Side-chain swaps in a minibinder against an HxlR family transcriptional regulator

The target is an HxlR family transcriptional regulator.

Target sequence: MPVNGRPQTLQGCMAAMGAVQDALYVVGGKWKLPVIVALRENGPLRFNELQRSVRGISARVLSTELKQLELNGFLERSVDTGTPVVVEYRLTPYADTLSPVLGALREWGAMHREKIRGREPAASAAPADGPPADAGIGVPAL

Starting binder sequence: SSEKEIVLKKFKDNFEELESKIKELKEAAADTDDDELADIFLAQAAILRSMYNSLKEPKASFEAS

All structures and outcomes here are computed rather than measured, so every statement about binding is a prediction drawn from a modelled interface.

The first trial makes Lys10Met/Glu17Thr in helix 1 of the starting binder, the initial parent. Lys10 lies against target Met14 and Met17, while Glu17 hydrogen-bonds to target Gln21 and rests on Leu24. The modelled interaction gets weaker. Met10 keeps both methionine contacts, but Thr17 only grazes Leu24, the hydrogen bond is gone and the pose shifts. The short threonine is the likelier cause, although the pair does not isolate it.

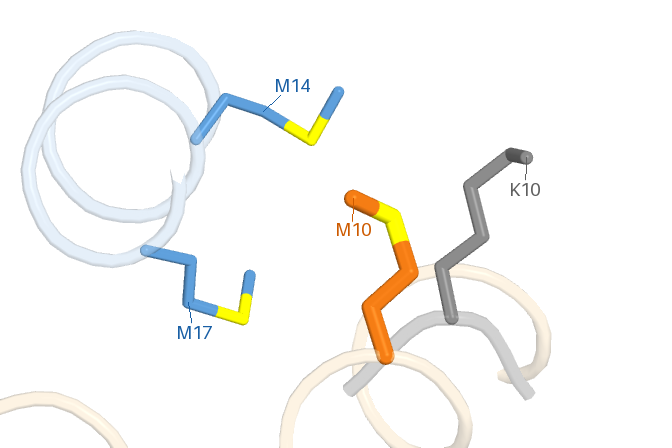
Lys10Met beside target Met14 and Met17, with the old side chain in gray, the new one in orange and target residues in blue. Only one of the repeated predictions is pictured each time, with dashes for its possible hydrogen bonds; the text counts only contacts that most of the models share.

Trial 2 makes Leu48Ile in helix 2, where the leucine sits against target Leu24, Val27 and Gly28. The predicted effect is strongly negative. The variant cannot be placed reliably, so no contacts are available to explain the loss. Isoleucine branches closer to the backbone than leucine, a difference in shape that this parent may accommodate poorly.

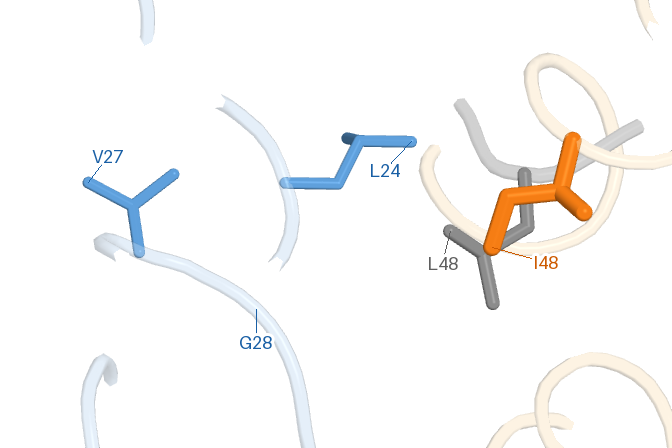
Leu48Ile with target Leu24, Val27 and Gly28.

Trial 3 pairs Phe11Tyr/Leu18Phe in helix 1. Phe11 touches target Cys13 and Met17, and Leu18 touches Val20 and Leu24. The variant is far inferior by the score, and its position on the target is uncertain. A hydroxyl in a nonpolar patch or a ring in place of leucine could each disturb the packing.

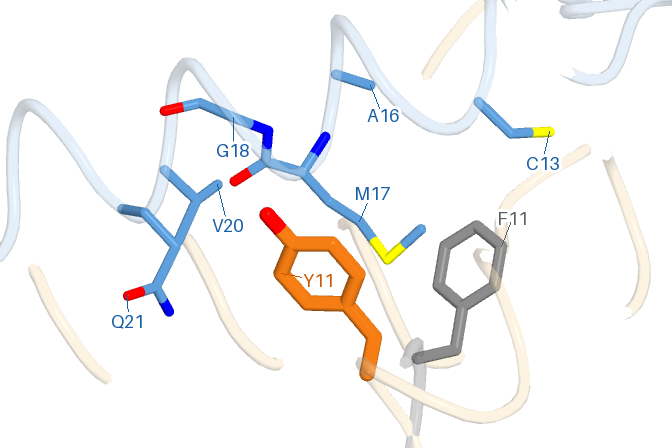
Phe11Tyr, overlaid on the parent's pose, near target Cys13, Met17 and Val20.

In trial 4, Leu37Ser/Ala43Leu alters helix 2, where Leu37 meets target Pro34 and Ala43 meets target Leu105. The pair is predicted to be highly deleterious, and no dependable pose emerges. Serine may give up a useful hydrophobic contact, or leucine may crowd a space suited to a methyl group.

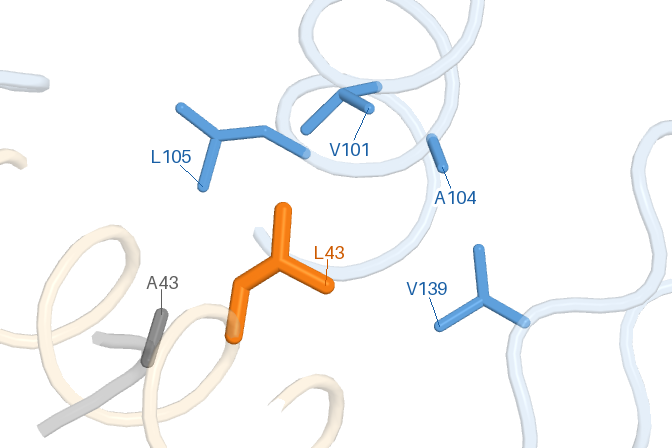
Ala43Leu among target Val101, Ala104, Leu105 and Val139.

Trial 5 tests Asp39His, at a helix 2 aspartate that forms a salt bridge with target Arg113. The modelled interaction gets much weaker, leaving the binder without a well-defined placement. Histidine is bulkier and lacks the negative charge, so loss of the ion pair is a plausible reason.

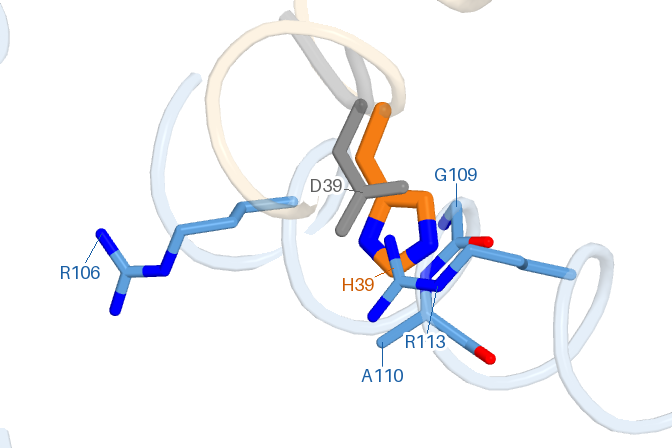
Asp39His, overlaid on the parent's pose, near target Arg106, Gly109, Ala110 and Arg113.

Trial 6 introduces Lys10Phe/Glu17Met, replacing the lysine on target Met14 and Met17 and the glutamate that reaches Gln21 and Leu24. This is computed to be very unfavorable, and the binding mode is unresolved. Methionine cannot reproduce the glutamate's hydrogen bond, and a rigid ring at position 10 may add a problem of its own.

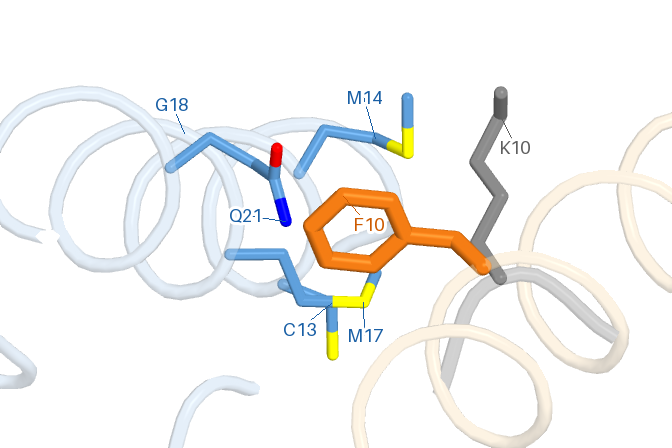
Lys10Phe, overlaid on the parent's pose, near target Met14, Met17 and Gln21.

Trial 7 combines Lys10Met/Asp31Glu. Lys10 contacts the two target methionines, whereas Asp31, late in helix 1, has no persistent partner on the target. The variant is superior by the score and becomes the parent. Met10 lies on Met14 and Met17, and Glu31 stays out of steady contact. A flexible, uncharged chain probably suits this nonpolar patch better than lysine, though Glu31 could contribute indirectly. The result also points to Glu17Thr as the liability in the first trial.

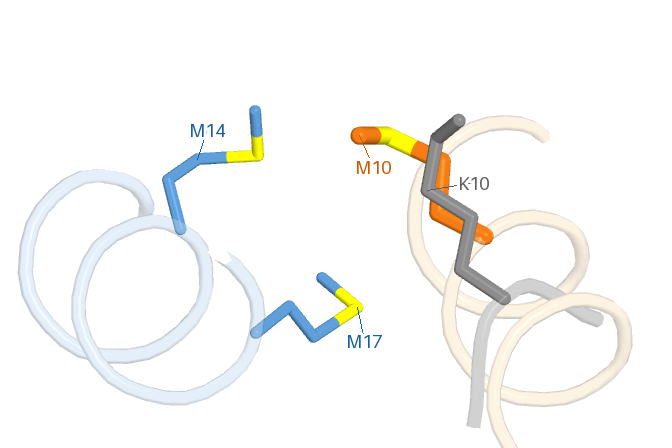
Lys10Met against target Met14 and Met17.

Trial 8 applies Glu17Tyr/Leu25Tyr to helix 1. Glu17 engages target Gln21 and Leu24, and Leu25 skims the target from Val27 to Lys30. The predicted effect is sharply negative, with no trustworthy pose. The Gln21 hydrogen bond may again be lost, and either ring could be too large for its site.

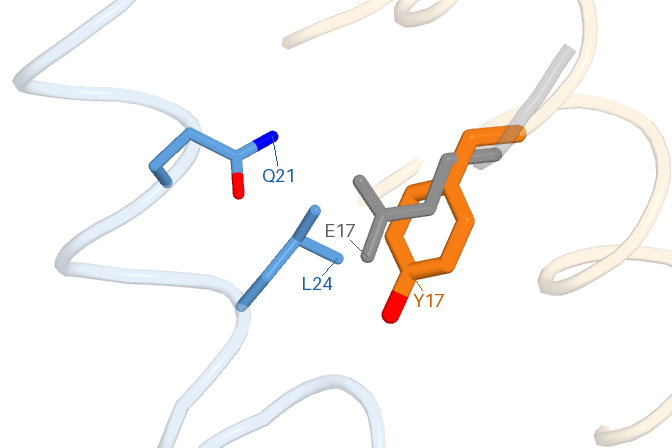
Glu17Tyr, overlaid on the parent's pose, beside target Gln21 and Leu24.

Trial 9 makes Phe41Trp in helix 2, where the phenylalanine leans on Lys30 and Trp31 of a target loop. The modelled interaction gets stronger, and the swap is carried forward. Trp41 preserves both contacts and adds a hydrogen bond to the backbone of Lys30. The likely advantage is that tryptophan offers a broad aromatic face together with an NH donor, which phenylalanine lacks.

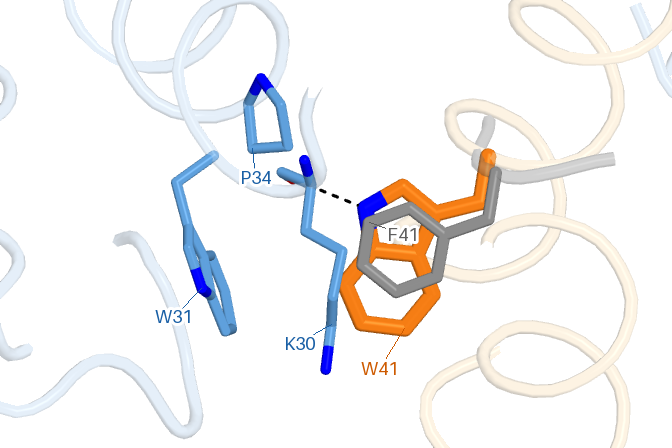
Phe41Trp with target Lys30, Trp31 and Pro34.

Trial 10 joins Glu36Asp/Pro58Met in helix 2. Binder Glu36 sits close to the like-charged target Glu41, and Pro58 only brushes target Cys13 and Ala16. The pair is predicted to be beneficial, and both swaps enter the parent. Asp36 makes no steady target contact, while Met58 settles onto Cys13 and Ala16. Elsewhere, binder Val7 gains target Leu10 and Met14, binder Phe62 gains Leu10, and binder Met51 loses Leu24. Methionine probably fills the hydrophobic site better and suits a helix better than proline, and less charge repulsion may also help.

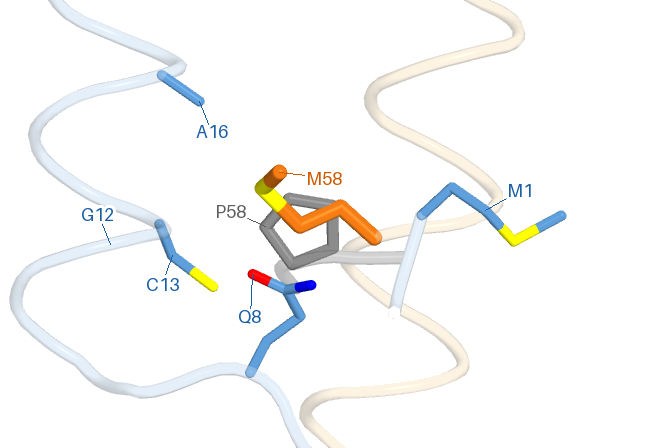
Pro58Met near target Gly12, Cys13 and Ala16.

Trial 11 is Asp35Gly, early in helix 2, where the aspartate rests against target Arg113. The swap is predicted to be neutral and is not kept. Gly35 has only marginal contact with Arg113, while binder Glu24 picks up target Lys30. Either the Asp35 side chain adds little or the new contact offsets its loss.

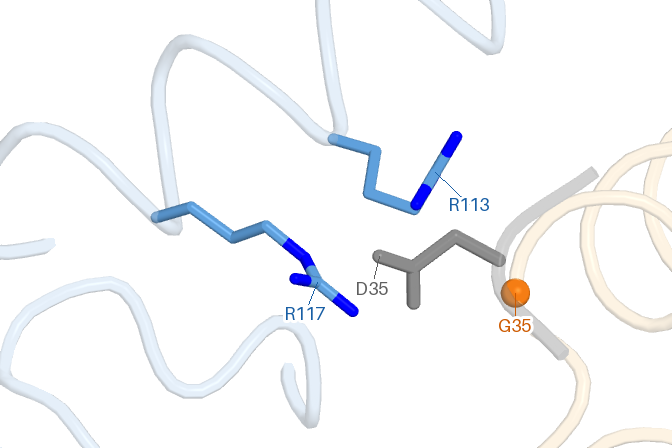
Asp35Gly beside target Arg113 and Arg117.

Trial 12 makes Glu17Ser alone, at the binder residue that hydrogen-bonds to target Gln21 and touches Leu24. The change is computed to be unfavorable. Ser17 scarcely reaches either residue, and a new contact between binder Lys21 and target Leu24 does not compensate. Taken with the threonine, methionine and tyrosine variants, this suggests that the position needs both the reach and the hydrogen-bonding tip of glutamate.

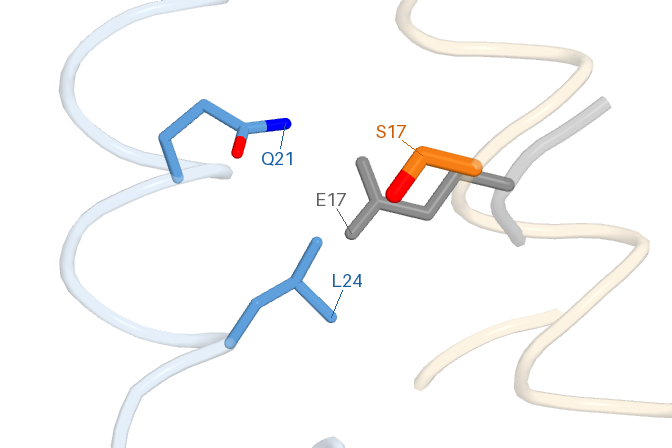
Glu17Ser with target Gln21 and Leu24.

Trial 13 makes Leu48Ile/Lys59Glu in helix 2. Leu48 covers target Leu24, Val27 and Gly28, and Lys59 has no lasting target contact. The variant is about level with the parent by the score and is set aside. Ile48 holds Leu24 and Val27 but not Gly28, and Glu59 finds no partner. The contrast with trial 2 could reflect the improved parent or compensation by Glu59.

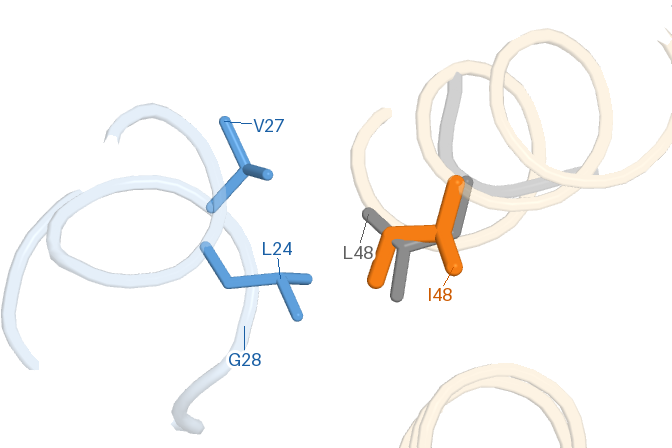
Leu48Ile beside target Leu24, Val27 and Gly28.

In trial 14, Ser20Lys/Asp36Glu changes one residue in each binder helix, neither in steady contact with the target. The modelled interaction is essentially unchanged, and the parent stays. Lys20 remains unengaged, and Glu36 again approaches target Glu41. Unless Lys20 masks a penalty, this repulsion costs little, which makes Met58 the more probable source of the gain in trial 10.

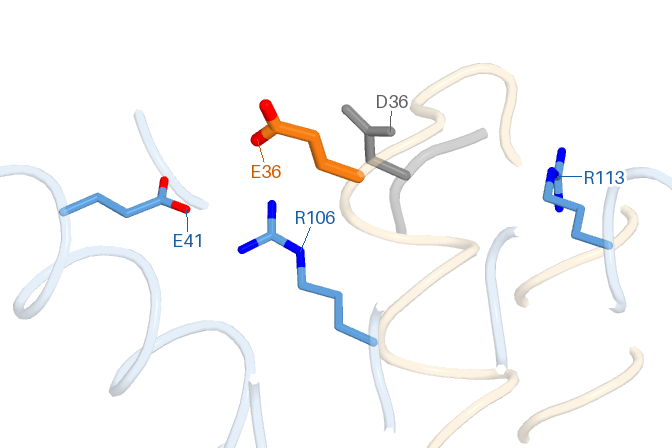
Asp36Glu near target Glu41, Arg106 and Arg113.

Trial 15 applies Leu48Ile by itself to the current parent, whose leucine contacts target Leu24, Val27 and Gly28. The predicted effect is negligible, and leucine is retained. Ile48 again gives up Gly28, while binder Met51 regains target Leu24. Glu59 is therefore not needed for tolerance of isoleucine. The swaps accepted since trial 2 may anchor the binder well enough to absorb a small change in shape.

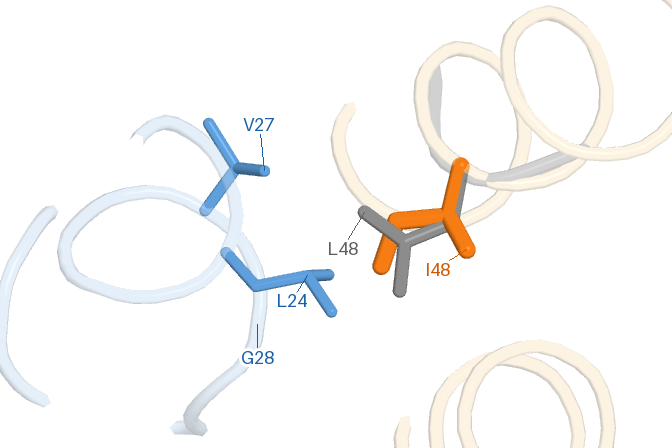
Leu48Ile and target Leu24, Val27 and Gly28.

Trial 16 makes Met10Val/Leu25Glu in helix 1. Met10 lies on target Met14 and Met17, and Leu25 lightly touches Val27 through Lys30. The variant is greatly inferior by the score and cannot be positioned with confidence. Valine may be too short for the methionine patch, or glutamate may place a charge too near the target backbone; the two cannot be separated.

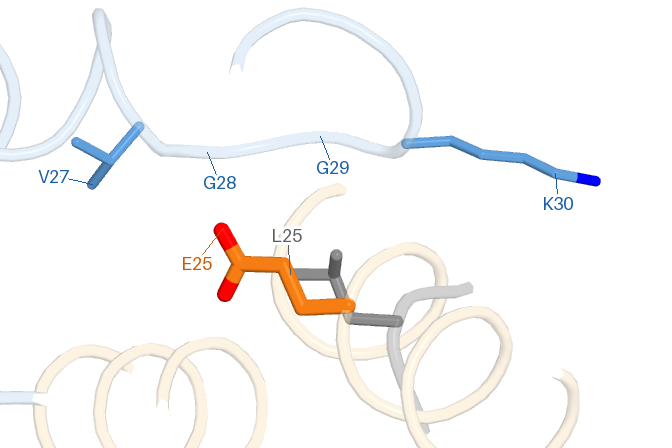
Leu25Glu near target Val27, Gly28, Gly29 and Lys30.

The best design overall is that of trial 10, carrying Lys10Met/Asp31Glu/Glu36Asp/Phe41Trp/Pro58Met. It is far superior to the starting binder by the score, and its interface is predicted with confidence.

Final binder sequence: SSEKEIVLKMFKDNFEELESKIKELKEAAAETDDDDLADIWLAQAAILRSMYNSLKEMKASFEAS

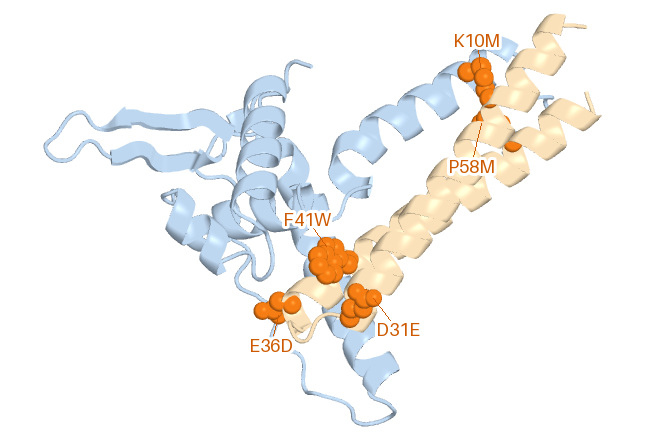
The final complex, with the target in pale blue, the binder in pale orange and side chains that differ from the start as orange spheres.

Against this target, the predictions favor a long hydrophobic face with a few well-placed polar groups. Binder Met10, Phe11, Leu18 and Met58 cover the target helix from Cys13 to Leu24, with flexible methionines appearing to suit positions 10 and 58. Position 48 meets target Leu24 and Val27 with leucine, or with isoleucine in the improved binder. Position 41 favors tryptophan, which both contacts the target's Lys30 and Trp31 and bonds to the loop backbone. Among polar residues, single swaps support keeping binder Glu17 for target Gln21 and binder Asp39 for target Arg113. Binder Asn14, Gln44 and Asp33 also pair with target Gln21, the Val27 and Gly29 backbone, and Arg55, respectively, but remain untested. Positions 20, 35, 36 and 59 appear tolerant.

The predictions argue against shortening Glu17 or removing the charge of Asp39. On the weaker evidence of paired swaps, they also disfavor added bulk at binder positions 11, 18, 25 and 43, a charge at 25, phenylalanine or valine at 10, and a small polar residue in place of Leu37.